Engineer: How does a small helical binder grip a site made largely of loops, where exposed hydrophobic side chains lie beside polar groups and a positive charge? The target is a bacterial MaoC-like domain-containing protein.

Target sequence: MKEREYLEDYSIGETLVSPARTITETDFVNFAMITGDWHPVHINAEYAKSSPFGERIAHGMLTLTLGSALCMWMGPNTYAPKSFIGFVAMDGIRINIPTKIGDTIRWEGSVANVELKSKGRGIITYNCAIKNQRDETCLVYVHKMLVGARPDESTAN

The starting minibinder has 84 residues: GEEFERKKRNLGMIVMFMGLGPSYDPEEQIEIIRNISKEFSEDFLKVFVREMNELFAKGYDMQNLDEIIDIALSKALEYVKAKN

The two are predicted to dock like this:
């Protein structure tokens, strides 16, 4: 995986793929505990069996949270460059396919925009998808991050 | 009846847990419901989604979900029955 330092090291249309992880019953319980959302469709196997889903489904936000975090599994300075400054926004979250216990998910993304701003800073925009072991798109979103731009090498120092 | 209440529960859960609000295109709503439940015809889904979105446009929201599903399901079943 190629390490990146600055805004200009990213190209529109560039694609990235994270390592995968399996979603477990422990993940479901931990997420319910942290959020306080104990709806039985997530934690009661008999209840979920009679639901249209047929088994327990993840909280939608579990899929986003654990799925988006896989970007950090690609190694240092890959998804975000060394000059990373901060999170700007996460937009357009849509859930298409529920995540179930035993599903293996990965993050896939493409650089949608690279925009130089002011004061040597810019915005990288990613179109992001969380996919499962059947290559189905479970969840999509857009992530914008603020990063440093390459310093001007010209003479004016 | 019993079958109506089962369908109402199932559609209500799909709408709620997949977040099928007015920001979705109707075609997306139909596809998501179809992928989760195979019991509904194309004609049923078109009417159900249309009626649901009309209620959203009138100011109904997720606090009214039970009523939204009841009305939309009733109208979709009437349509399919009348077409037969």
């Amino acid at each position: 995986m190629k390490e990146r330092e600055y805004l200009e090291d990213y190209s529109i249309g560039e694609t990235l793929v994270s390592p995968a992880r399996t979603i477990t019953e422990t993940d479901f319980v931990n997420f319910a505990m942290i959020t306080g959302d104990w709806h039985p469709v997530h934690i009661n196997a008999e209840y979920a069996k009679s639901s249209p889903f047929g088994e327990r489904i993840a909280h939608g936000m579990l899929t986003l949270t654990l799925g988006s975090a896989l970007c950090m599994w690609m190694g240092p300075n890959t998804y975000a460059p060394k000059s990373f400054i901060g999170f700007v926004a996460m937009d357009g979250i849509r859930i298409n396919i529920p995540t179930k216990i035993g599903d293996t998910i990965r993050w896939e993304g493409s650089v949608a925009n690279v925009e130089l701003k002011s004061k040597g800073r810019g915005i990288i925009t990613y179109n992001c998808a969380i996919k499962n072991q059947r290559d189905e798109t479970c969840l999509v979103y857009v992530h914008k991050m603020l990063v440093g731009a390459r310093p001007d090498e010209s003479t004016a120092n | 009846g019993e079958e109506f209440e089962r369908k109402k529960r199932n559609l209500g859960m799909i709408v709620m847990f997949m977040g099928l609000g007015p920001s979705y295109d109707p075609e997306e709503q139909i596809e998501i419901i179809r992928n989760i439940s195979k019991e509904f015809s194309e004609d049923f889904l078109k009417v159900f989604v249309r009626e649901m979105n009309e209620l959203f446009a009138k100011g109904y929201d997720m606090q009214n979900l039970d009523e939204i599903i009841d009305i939309a399901l009733s109208k979709a079943l009437e349509y399919v029955k009348a077409k037969n």

Analyst: The structures here are models, and every effect on binding comes from calculation rather than measurement. The binder's first helix lays Met13, Phe17 and Met18 across the target's surface around Val41, Pro52, Phe53 and Pro98. The binder's loop and second helix reach target Arg94. This design is the initial baseline.

Engineer: What happens with methionine in place of Arg9 and glutamate in place of Ile14, both in the first helix?

Analyst: The pair is predicted to be very harmful. In the baseline, Arg9 only grazes target Tyr47 and Ser50, while Ile14 rests against target Pro52. The candidate cannot be placed reliably. A charge beside the proline ring may be costly, but either change could be responsible.

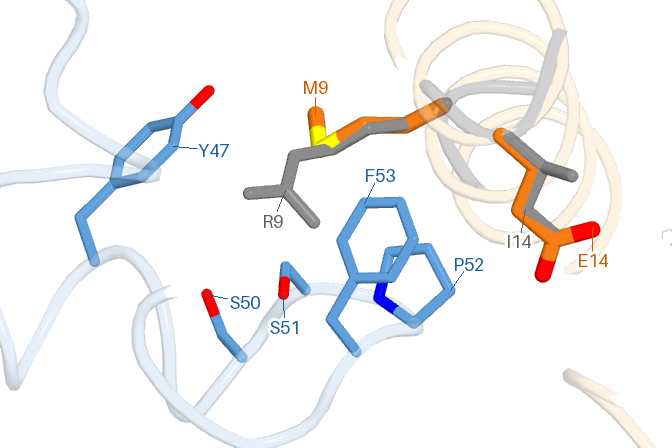
Glutamate replacing Ile14 and methionine replacing Arg9 are overlaid on the baseline pose near target Tyr47, Ser50 and Pro52, with old side chains gray, new ones orange and target residues blue. Dashes in these pictures mark polar contacts in a single prediction; the discussion ignores those that don't recur across predictions.

Engineer: And tryptophan in place of Phe17, with proline in place of Glu28 in the second helix?

Analyst: That is computed to be unfavorable. Tryptophan meets the same target residues as phenylalanine: His39, Val41, His42, Phe53 and Ile57. Proline gives up Glu28's salt bridge to target Arg94, although the backbone of binder Met18 gains a hydrogen bond to that arginine. The lost charge pair is a plausible cause, though the larger ring may contribute.

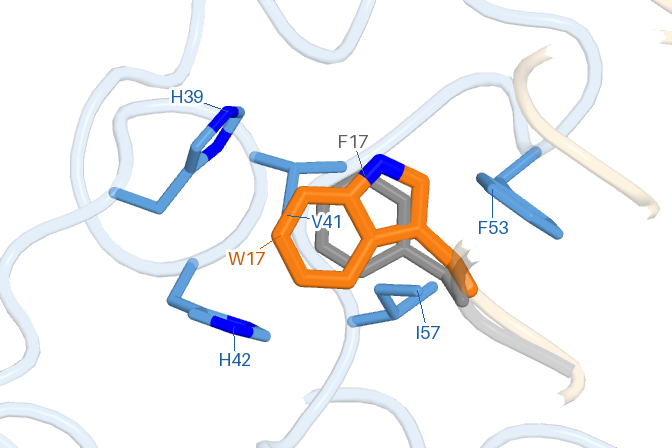
Tryptophan replaces Phe17 among target His39, Val41, His42, Phe53 and Ile57.

Engineer: What about glutamate in place of Met13 and leucine in place of Phe17?

Analyst: Together they are predicted to be harmful. Met13 normally lies against target Val41, Tyr47, Ser51 and Pro52, one helical turn from Phe17. No dependable binding arrangement emerges for this candidate. Adding charge while shrinking the neighboring side chain probably undermines the hydrophobic face.

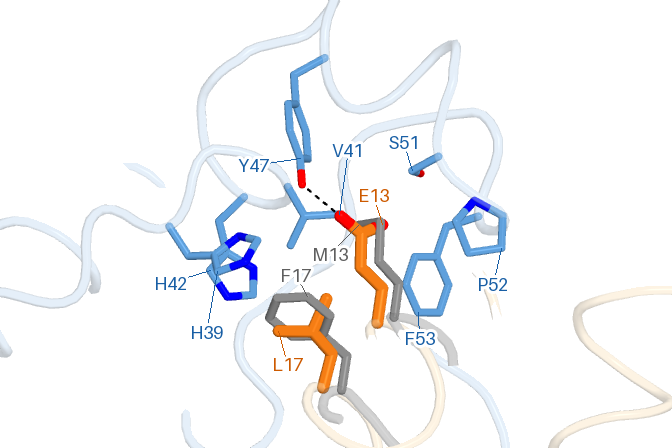
Glutamate replaces Met13 and leucine replaces Phe17 near target Val41, Tyr47, Pro52 and Phe53.

Engineer: Suppose the first helix has leucine in place of Asn10.

Analyst: The change is computed to be unfavorable. Leucine touches target Pro52 just as asparagine does, and binder Arg9 gains a hydrogen bond to target Tyr47. Those contacts do not explain the loss.

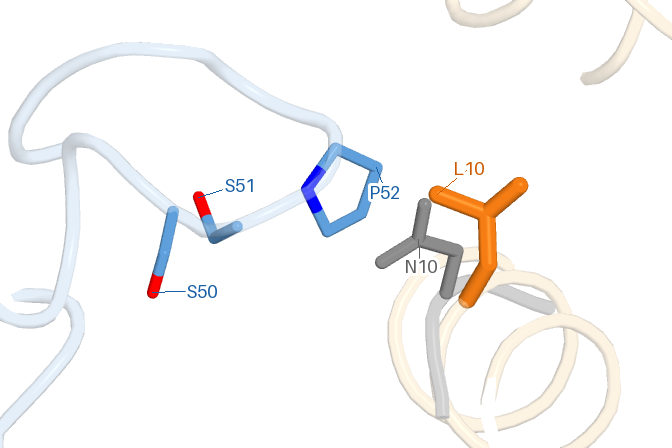
Leucine replaces Asn10 beside target Ser50, Ser51 and Pro52.

Engineer: How do leucine in place of Ile14 and tyrosine in place of Ile36, in the second helix, fare?

Analyst: They are predicted to be harmful. Leucine keeps target Pro52 and adds Phe53. Tyrosine keeps Phe53 but trades Pro52 for Pro98, and binder Met18 loses touch with target Ile97. The new shapes may disturb a close fit, though their effects cannot be separated.

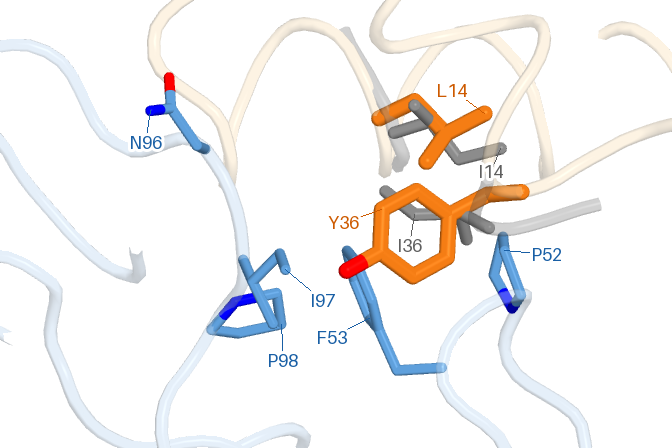
Leucine replaces Ile14 and tyrosine replaces Ile36 around target Pro52, Phe53 and Pro98.

Engineer: In the binder's loop, what does arginine in place of Tyr24 do?

Analyst: It is predicted to be helpful, and this candidate becomes the baseline. Tyrosine simply leans on target Arg94. Arginine preserves that contact and forms hydrogen bonds to target Asn96 and the backbone of target Ile95. The backbone of binder Ser23 also bonds to Arg94. These bonds appear to outweigh bringing like charges together, perhaps helped by the binder's nearby Glu28.

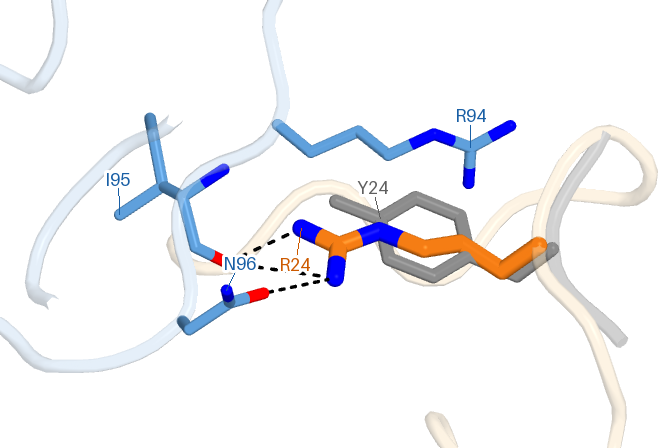
Arginine replaces Tyr24 alongside target Arg94, Ile95 and Asn96.

Engineer: With Arg24 retained, what about leucine in place of Met13 and tyrosine in place of Phe17?

Analyst: This combination is computed to be unfavorable. Tyrosine keeps the phenylalanine's neighbors and adds a hydrogen bond to target His39. Leucine holds only target Pro52, losing Val41, Tyr47 and Ser51. Methionine's longer, flexible chain seems better able to span that surface, but the tyrosine could share the blame.

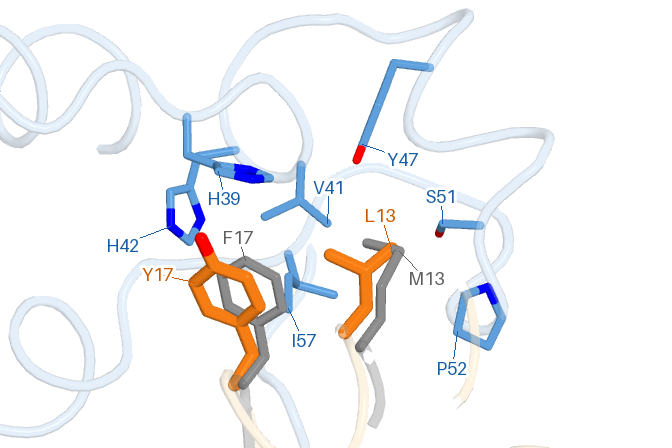
Leucine replaces Met13 and tyrosine replaces Phe17 near target His39, Val41, Tyr47 and Pro52.

Engineer: And aspartate in place of Asn10, with valine in place of Ile32 in the second helix?

Analyst: The pair is computed to be favorable, so both changes join Arg24 in the baseline. Aspartate keeps the contact with target Pro52. Where isoleucine presses against target Asn96, the smaller valine only brushes Ile95 and Asn96. Binder Met13 now also reaches target Phe53. The binder may settle more snugly, but neither change can be credited alone.

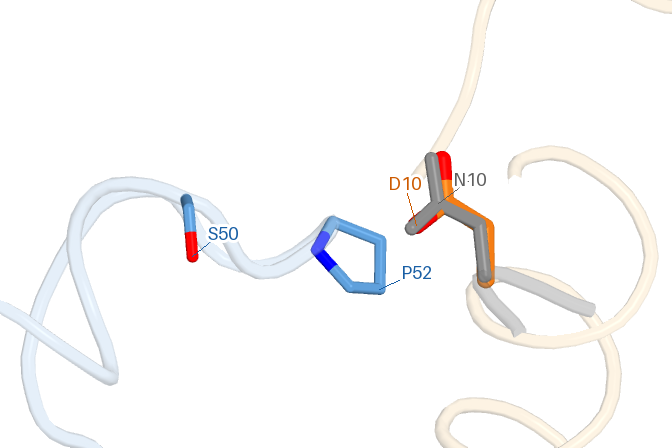
Aspartate replaces Asn10 near target Ser50 and Pro52.

Engineer: What of threonine in place of Phe17?

Analyst: On its own, that is predicted to be harmful. Threonine retains target Phe53 but loses His39, Val41, His42 and Ile57. Binder Met13 also slips off Phe53, although Val32 moves against target Asn96. A short, polar side chain evidently cannot fill the space the ring occupies.

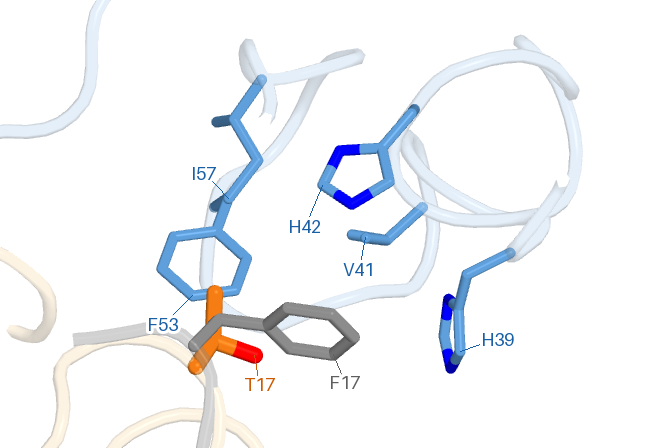
Threonine replaces Phe17 facing target His39, Val41, His42, Phe53 and Ile57.

Engineer: Take leucine in place of Met16, in the first helix.

Analyst: It is predicted to be harmless, with no real gain, so the baseline stays. Methionine only skims target His39, and leucine has no consistent partner. So marginal a contact probably contributes little.

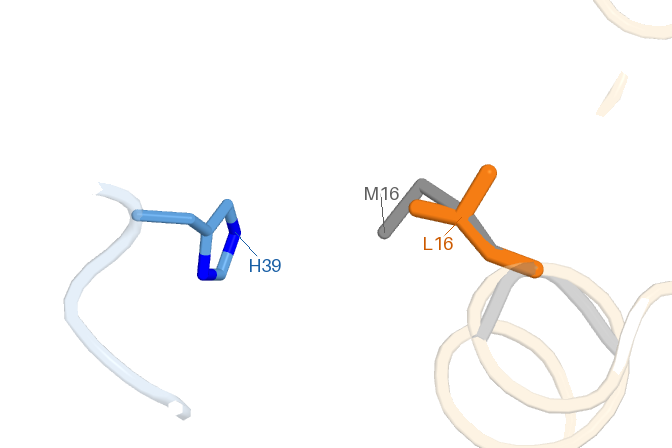
Leucine replaces Met16 near target His39.

Engineer: What comes of asparagine in place of Ile14 and tryptophan in place of Phe17?

Analyst: They are computed to be strongly unfavorable. Ile14 covers target Pro52 and Phe17 sits among target His39, Val41 and their neighbors, but this candidate's position is too uncertain to assign contacts. Tryptophan keeps the ring's contacts in an earlier candidate, and both polar replacements of Ile14 accompany a loss of defined placement. That casts suspicion on the asparagine without isolating it.

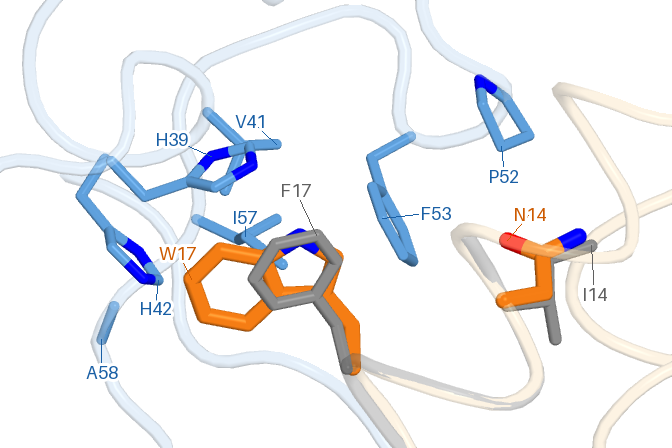
Asparagine replacing Ile14 and tryptophan replacing Phe17 are overlaid on the baseline pose near target His39, Val41, Pro52 and Phe53.

Engineer: And phenylalanine in place of Ile14, by itself?

Analyst: The change is predicted to be harmful. The ring keeps target Pro52 and adds Phe53, while binder Ile36 leaves Pro52 and picks up target Pro98. Extra bulk may displace that neighbor, so hydrophobicity alone seems insufficient here.

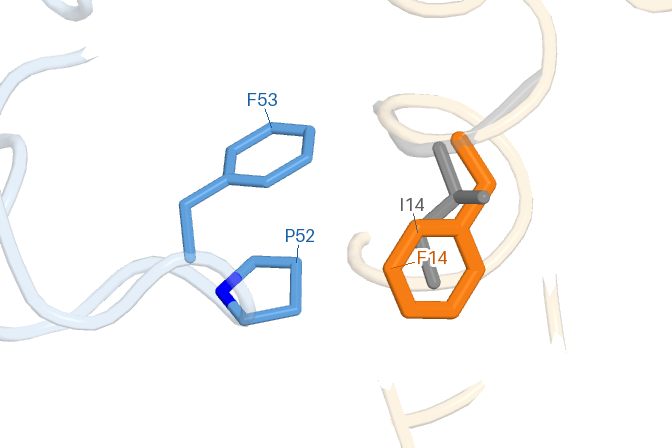
Phenylalanine replaces Ile14 against target Pro52 and Phe53.

Engineer: How does glutamine in place of Val32 turn out?

Analyst: It is computed to be highly unfavorable. Valine's light touch gives way to a hydrogen bond with the backbone of target Ile95. Binder Asn35 also bonds to the backbone of target Asn96, and binder Ile36 reaches target Pro98. However, binder Arg24 loses its bonds to Ile95 and Asn96. Glutamine appears to compete with the arginine, making the new bonds a poor exchange.

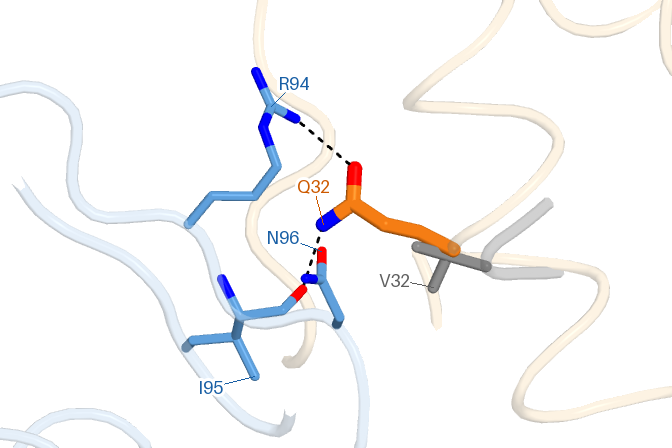
Glutamine replaces Val32 beside target Arg94, Ile95 and Asn96.

Engineer: What about phenylalanine in place of Met16 and valine in place of Ile36?

Analyst: The pair is computed to be roughly neutral and is not carried forward. Phenylalanine loses the faint contact with target His39, while valine keeps isoleucine's contacts with target Pro52 and Phe53. Binder Val32 and Asn35 settle against target Asn96 and Ile97, respectively, without an evident benefit.

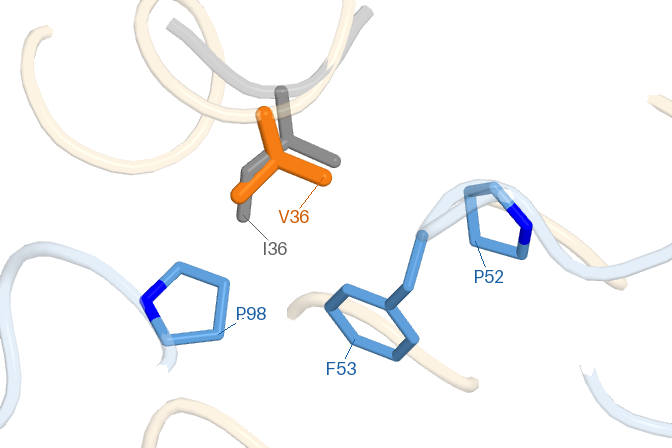
Valine replaces Ile36 near target Pro52, Phe53 and Pro98.

Engineer: And asparagine in place of Glu28?

Analyst: That is predicted to be severely harmful. Glutamate lies along target Arg94 and forms a salt bridge with it. The shorter, neutral asparagine makes a hydrogen bond to target Asn96 instead. Losing the salt bridge probably matters, as it may with proline here, and the negative charge may also ease the closeness of binder Arg24 to target Arg94.

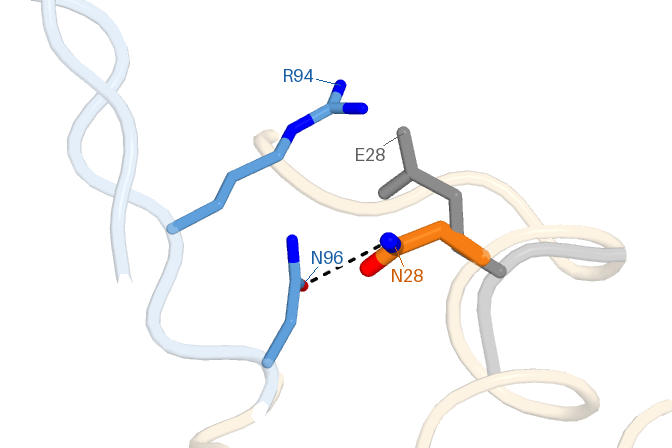
Asparagine replaces Glu28 near target Arg94 and Asn96.

Engineer: Which design comes out best overall?

Analyst: The one with aspartate in place of Asn10, arginine in place of Tyr24 and valine in place of Ile32. It is computed to be far more favorable than the start, with a confidently modelled interface.

Its sequence is: GEEFERKKRDLGMIVMFMGLGPSRDPEEQIEVIRNISKEFSEDFLKVFVREMNELFAKGYDMQNLDEIIDIALSKALEYVKAKN

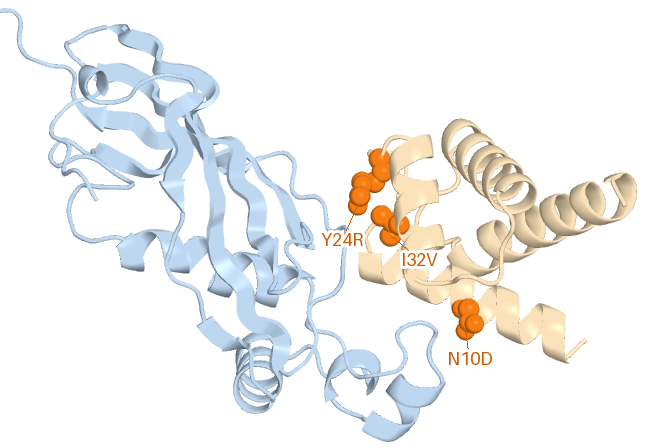
The whole final complex shows the target in pale blue and the binder in pale orange, with side chains that differ from the start as orange spheres.

Engineer: So what does this target want from a binder?

Analyst: The predictions favor a closely fitted hydrophobic face over target Val41, Pro52 and Phe53. On the binder, that means flexible Met13, aromatic Phe17, and compact branched side chains at 14 and 36, where valine seems to serve too. Met18 extends this face toward target Ile95 and Pro98, though no candidate tests it. Position 16 tolerates other hydrophobic residues.

At the polar edge, they favor Arg24 bonding to target Ile95 and Asn96, with Glu28 pairing with target Arg94. Asp10 and a small Val32 are favored as a pair. They argue against leucine at 10, a small polar residue at 17, a bulky ring or probably any polar group at 14, losing the charge at 28, and a side chain at 32 that competes for Arg24's partners.